The target is a methyltransferase small domain-containing protein from Streptococcus.

Target sequence: MEEEQLLKSGERINQLFSTDIKIIQNREVFSYSVDSVLLSRFPRFPKKGLIVDFCAGNGAVGLFASTRTQAQILAVEIQERLADMAERSVRLNGLEEQMEVICDDLKNMPAYIQGSKVDMILCNPPYFKVDPHSNLNESEHYLLARHEITTNLQEICRSAQSILKSNGRLAWFIALIDFWIFWIRYNDII

Starting minibinder sequence: MLEELEPYFVIDLVKLDDGSFRLVFIIRHGKYEIRIEKDSSSNIVRVAIYDDEDGKLLRDVTITKR

The two are predicted to dock like this:
Amino acid sequence: MEEEQLLKSGERINQLFSTDIKIIQNREVFSYSVDSVLLSRFPRFPKKGLIVDFCAGNGAVGLFASTRTQAQILAVEIQERLADMAERSVRLNGLEEQMEVICDDLKNMPAYIQGSKVDMILCNPPYFKVDPHSNLNESEHYLLARHEITTNLQEICRSAQSILKSNGRLAWFIALIDFWIFWIRYNDII
Amino acid sequence: MLEELEPYFVIDLVKLDDGSFRLVFIIRHGKYEIRIEKDSSSNIVRVAIYDDEDGKLLRDVTITKR
């Protein structure tokens, strides 16, 4: 399959660092494999079973995970353009038998997965970030980031609880500053 | 110092048999894995340090709020 036939306007192909995996992304975006590399520090991807990639974006986390496991991978992304890029990246790498993309809200995942069958959920949501171009002062930035993190984590945790196996895991990367927000709000989030 | 990386860590929520979560913060740096664990229904915090290469427990501390 010719790679150029899989591109749409304003897109380019990058290679995920330390892999042969190629990914479609917006031409203006600096490639972001740092979070994917950090997620690779988990020593225990399940060898088989089912992994779900929440907030998949253009598919980087799921595509990276495909190099470390034989598990099936289900990528979930609400934004149609991003989900379409992720699906085309799956085809670009010939991974159609291991990885599938669902364009939907992660809150709806219990409708797609009967029972608690998921072994692991991976999540690297972009909405942990506050817009750096805001004219808000530091205190106002902190309050906005705290609210968005709490709301998003609650939604993620509810869906994860519904679809995870007993002893299944939800894992995501967070910055150190967000750690203490999560710790203080733990009972509100879970 | 080039080896001074910003701490990166992962939240690992383990679904327990009753449907609640165990919160596990996992920090990996060098040859150590540090886990800070709390069940949602408990005042007890466990801090454990493992050898990252072989998974052996090096230190285990339990903290209860008073």

All structures and effects on binding described here are a model's predictions, not measurements.

The first trial combined I11K and F25L, and the variant showed a predicted loss in affinity. I11, on the binder's first strand, had lain against target W172, I174 and F182, while F25, on the second strand, met target F179. The variant could not be placed reliably on the target. A charged lysine among these hydrophobic groups was a plausible cause, though the smaller L25 may have contributed.

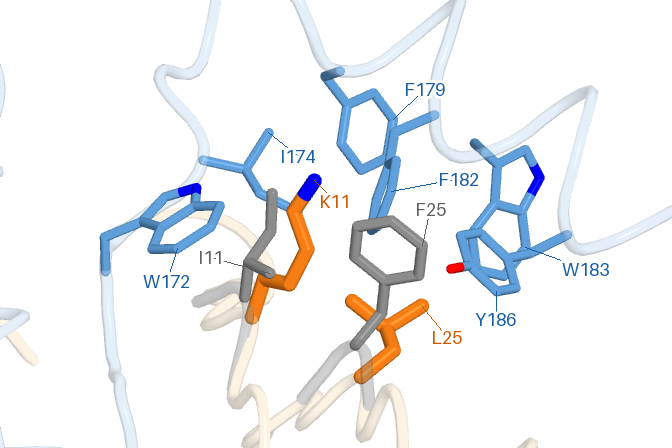
I11K and F25L near target W172, I174, F179 and F182, with old side chains gray, new ones orange and target residues blue. Each close-up shows one of several predicted models, with close polar atoms joined by dashes; the text goes by what most predictions agree on, which may be fewer bonds.

The edits K15P, G19S, R28I and D39Y were expected to weaken the complex greatly. K15 had made backbone hydrogen bonds with target N167 and G168, and G19 had bonded to target Q161. R28 had rested on target R41 and F42, while D39 only grazed the target. No dependable binding mode emerged. Proline lacks a backbone hydrogen to donate, making K15P a suspect, but it was not tested alone.

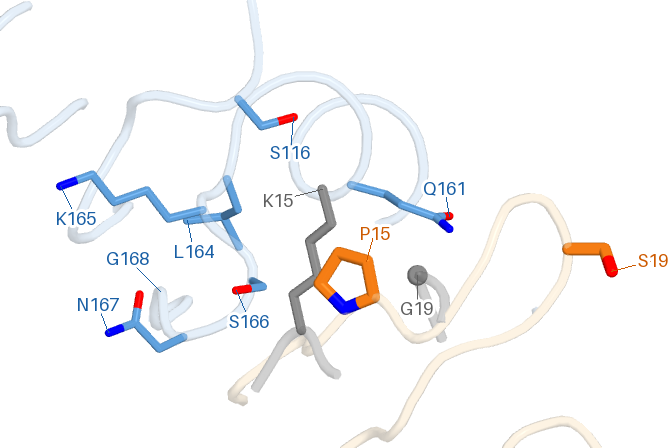
K15P and G19S beside target Q161, L164, N167 and G168.

With I36R and D39G applied, predicted binding went down, and the binder's position became uncertain. On the third strand, I36 had covered target W183. Arginine may have suited that ring less well, or glycine may have loosened the strand.

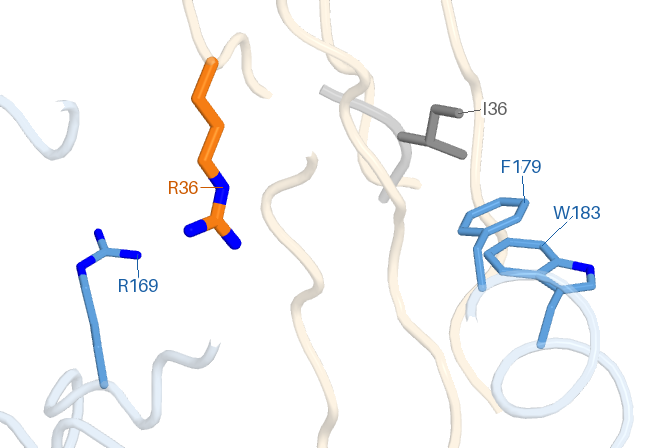
I36R near target F179 and W183, with the variant laid onto the earlier design's pose.

The next trial, F9V with L23V, scored a predicted gain in affinity. V9 kept the backbone bond to target I174 and exchanged contact with target A175 for I174 and F179, still touching L176. V23 retained target Y186 but left F182 and W183, which binder F25 now reached. The hydrogen bond to target Y186 passed from binder S40 to binder K38. Valine favors strands, and the smaller side chains may have let the surfaces settle together. Both edits entered the parent sequence, meaning the best design so far.

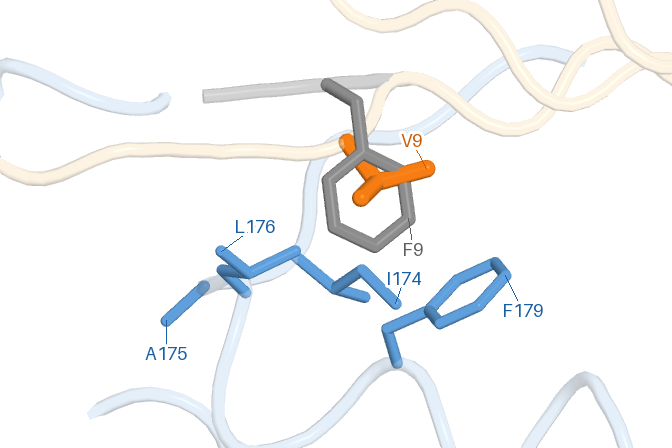
F9V beside target I174, A175, L176 and F179.

K15I alone was expected to weaken the complex severely. Besides pairing through its backbone, K15 had lain along target L164 and hydrogen-bonded to the backbones of target Q161 and L164. Isoleucine has no side-chain donor, and the variant found no convincing position. Those polar bonds probably anchored this end of the strand.

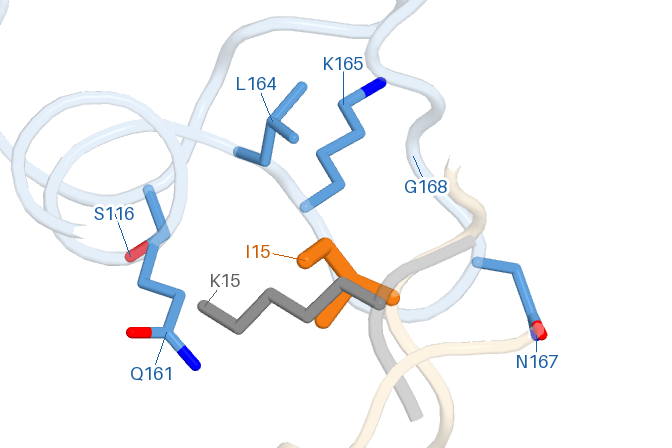
K15I among target Q161, L164, N167 and G168.

When L2E and Y8R were applied, predicted binding stayed about flat. Position 2, in the binder's helix, made no lasting contact either way. Y8 had touched target L38, F42 and F173, whereas R8 kept only F173, suggesting that the aromatic ring was dispensable here.

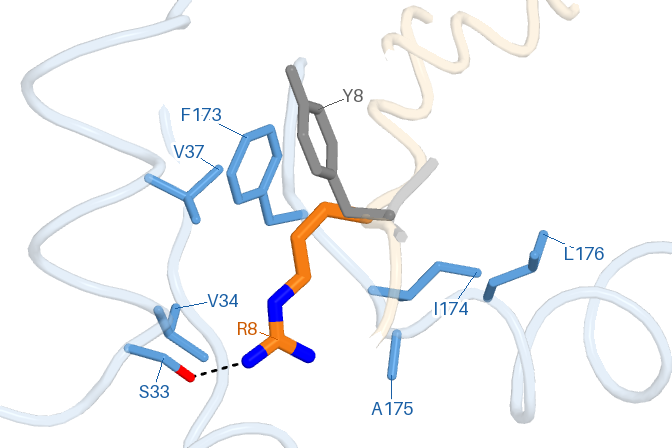
Y8R near target V34, V37 and F173.

Variant I11L with F21Q gave a predicted loss in affinity. L11 reproduced the contacts of isoleucine. Q21, on the second strand, still met target Q161 and I190 but lost L164. A polar amide was probably a poor substitute for a ring in this largely hydrophobic site, although leucine's different shape could also have mattered.

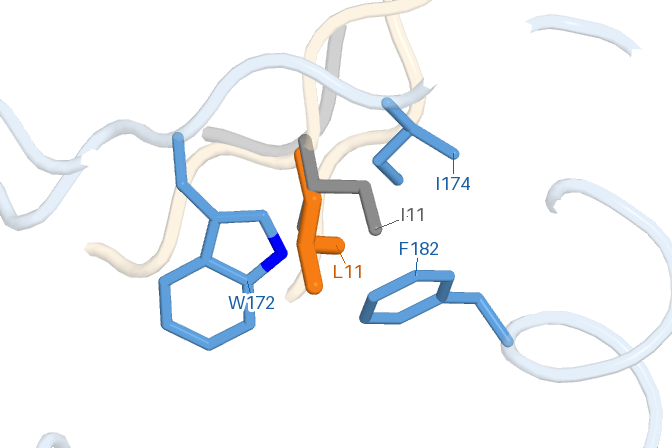
I11L against target W172, I174 and F182.

Together, V9I, I11L, F25N and R28H were expected to weaken the complex. I9 lost target L176, L11 kept its partners, and H28 withdrew from target F42. N25 gained a hydrogen bond to target W183 but gave up F182, while binder I36 and K38 lost their hold on target W183 and Y186. The new bond apparently did not repay the lost hydrophobic contact.

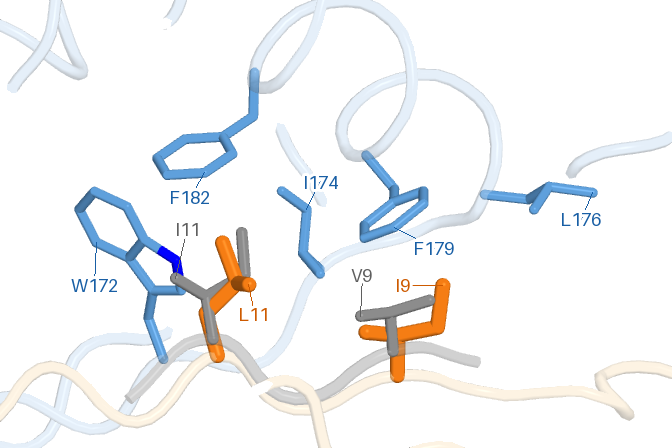
I11L and V9I beside target W172, I174, L176, F179 and F182.

With I11V alone, predicted binding held about level. Valine preserved the backbone bond to target W172 and the contacts with W172, I174 and F182, so isoleucine's extra carbon seemed unnecessary. The parent sequence kept I11.

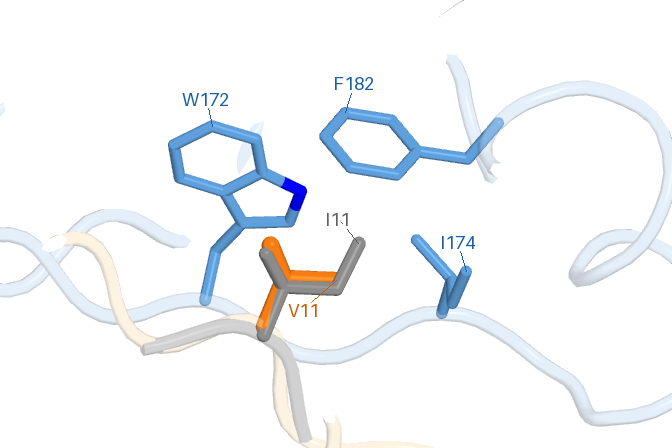
I11V against target W172, I174 and F182.

A trial of Y8F, D12P, L13V and S40N produced a large predicted loss in affinity, with no trustworthy placement. D12 had formed a salt bridge with target R169. L13 had paired with the backbone of target L170 and touched W172 and I190, the latter also met by binder S40. Proline removed the charge and probably distorted the pairing strand, but the other edits could have shared the blame.

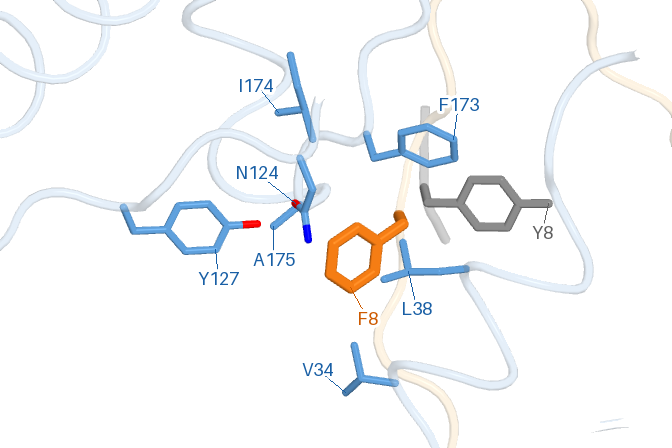
Y8F near target L38, F173 and I174.

Y8R by itself was expected to leave the complex essentially unchanged. Arginine again kept target F173 and lost L38 and F42, this time adding a salt bridge with target D35. The new charge pair brought no net benefit, and Y8 stayed.

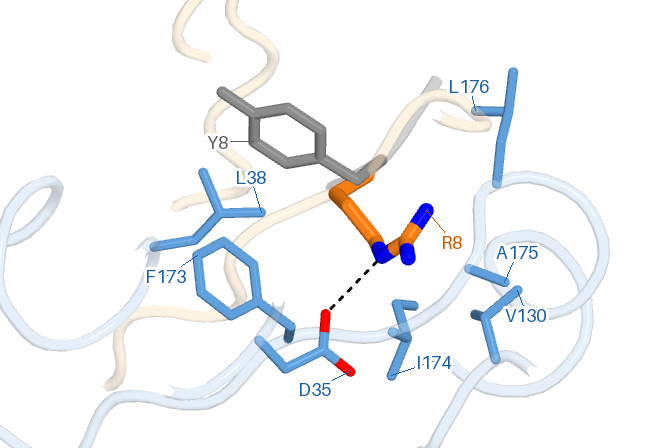
Y8R near target D35, L38 and F173.

On applying F21A and F25W, predicted binding fell sharply, and the model could not settle on a complex. F21 had filled the space by target Q161, L164 and I190, and F25 had lain against target F179, F182 and W183. Alanine may have left a cavity, tryptophan may have crowded the aromatic cluster, or both.

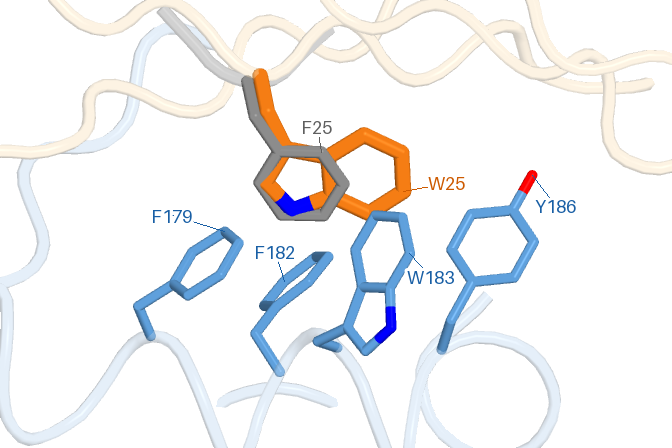
F25W beside target F179, F182, W183 and Y186.

The single edit F21W scored a predicted gain in affinity. Tryptophan kept target Q161, L164 and I190 and also reached A160. The larger ring presumably filled the site more completely, consistent with the poorer results for variants carrying glutamine or alanine there. W21 joined the parent sequence.

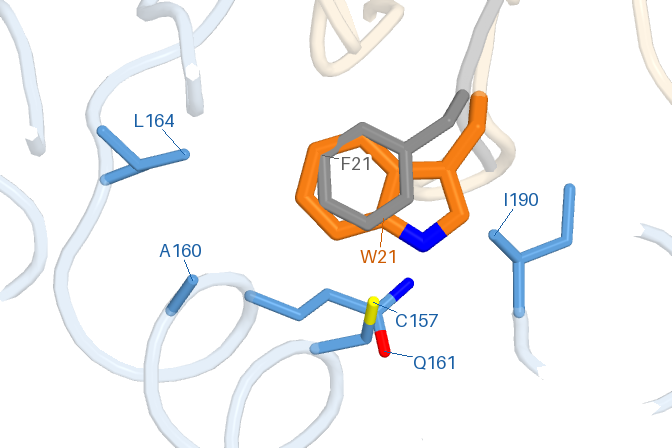
F21W among target C157, A160, Q161, L164 and I190.

E3P, L5K, Y8A and R28H were together expected to weaken the complex. Helix positions 3 and 5 had offered little contact in the parent sequence. A8 largely abandoned tyrosine's contacts with target L38, I174 and A175, and H28 touched target R41 without arginine's hydrogen bond to its backbone. Binder P7 also lost its backbone bond to target L176. Since arginine had been tolerated at position 8, alanine may have been too short, though the helix edits could also have disturbed this end.

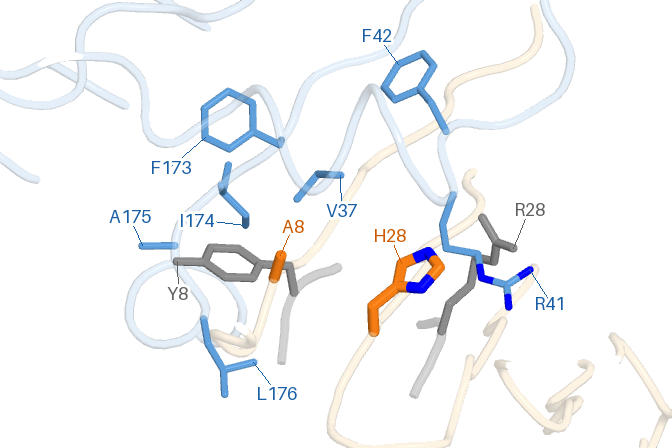
Y8A and R28H near target V37, R41, F42, I174 and A175.

When V10F and I11V were applied, predicted binding barely moved. F10 kept target F42 and P43 and extended to A171 and F173, while V11 lost target F182. The wider contact did not translate into a gain, and the parent sequence was retained.

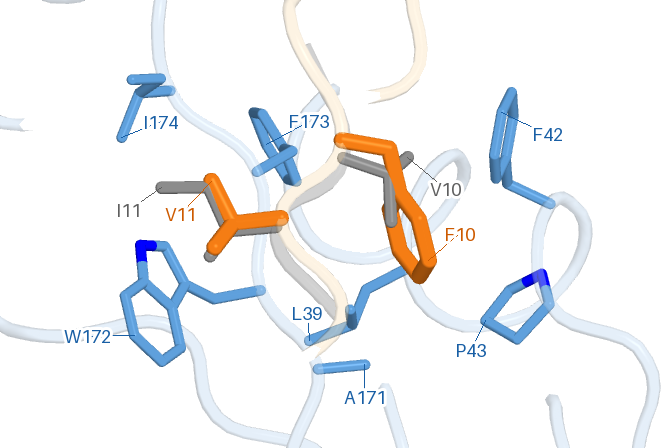
I11V and V10F beside target F42, P43, A171, W172, F173 and I174.

Variant E3F, Y8F, I11M and W21L showed a large predicted loss in affinity. F3 gained target L38, but F8 touched only target F173. M11 lost target I174, L21 lost target A160 and L164, and binder P7 no longer bonded to target L176. Shrinking position 21 fitted the earlier pattern, although flexible methionine may also have supported the strand less well.

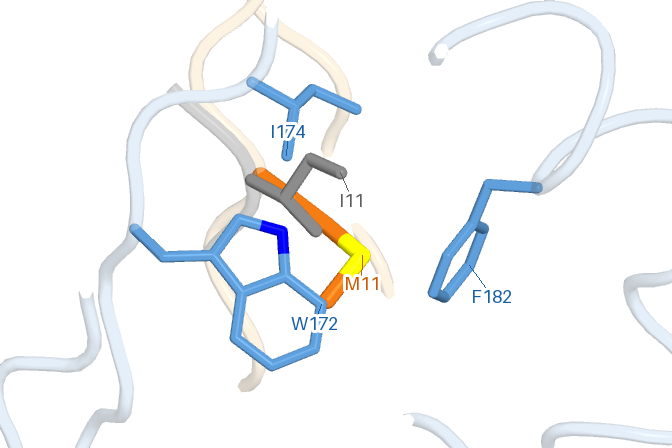
I11M against target W172, I174 and F182.

The combination of P7R, V10F, I11V and D12E was expected to strengthen the complex greatly. F10 and V11 made the same contacts as in their earlier pairing. R7 kept the backbone bond to target L176, and E12 kept the salt bridge with target R169. The binder's N-terminal end gained contacts, with M1 and L5 on target L38 and E4 on target V34.

Because V10F with I11V had been neutral, the gain appeared to need P7R, D12E or both. Replacing proline may have freed the helix to lie against the target, but no variant separated the two. All four edits were kept.

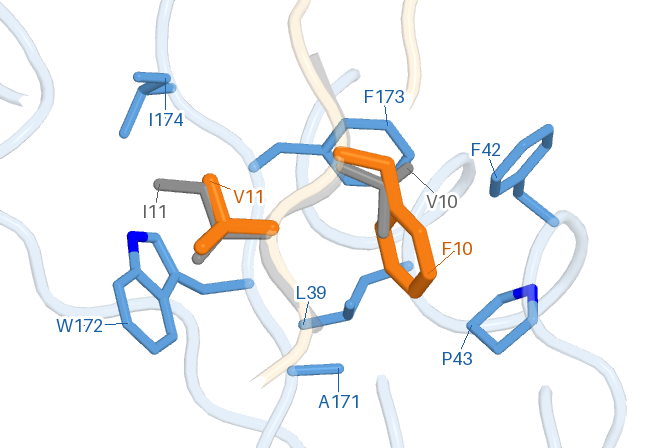
I11V and V10F near target F42, P43, A171, W172, F173 and I174.

This was the best design overall, predicted to bind far better than the start, with a confidently modelled interface. It carried P7R, F9V, V10F, I11V, D12E, F21W and L23V.

Final sequence: MLEELERYVFVELVKLDDGSWRVVFIIRHGKYEIRIEKDSSSNIVRVAIYDDEDGKLLRDVTITKR

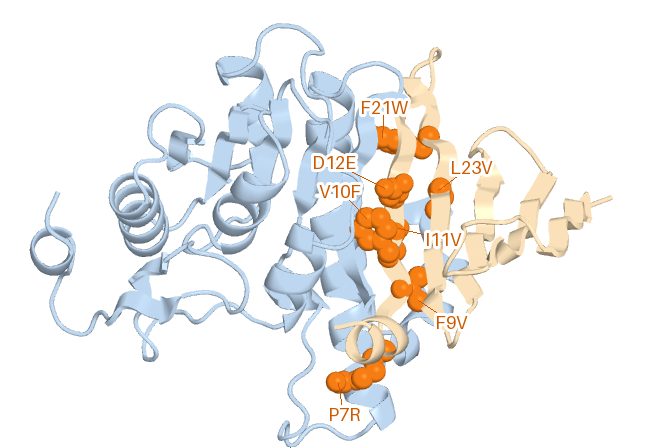
The final complex, with the target pale blue, the binder pale orange and side chains that differ from the start as orange spheres.

For this target, the predictions favor a binder strand that pairs with the target's own, with backbone bonds from positions 9, 11, 13 and 15 to target I174, W172, L170 and N167/G168. Compact, branched hydrophobic residues suit positions 9, 11, 13 and 23. Position 10 accommodates valine or phenylalanine against target F42 and P43, and an acidic residue at 12 meets target R169.

The clearest preferences are lysine at 15, bonding to the target backbone, and tryptophan at 21, between target A160, L164 and I190. Phenylalanine at 25 and isoleucine at 36 cover the aromatic patch around target W183, while position 8 accepts tyrosine or arginine. The best design also rests its helix on target V34 and L38, with R7 and E12 present together.

The predictions argue against isoleucine at 15 and, less certainly because those edits came in groups, against proline within the pairing strand, charge at 11 or 36, smaller or polar residues at 21, and replacing F25.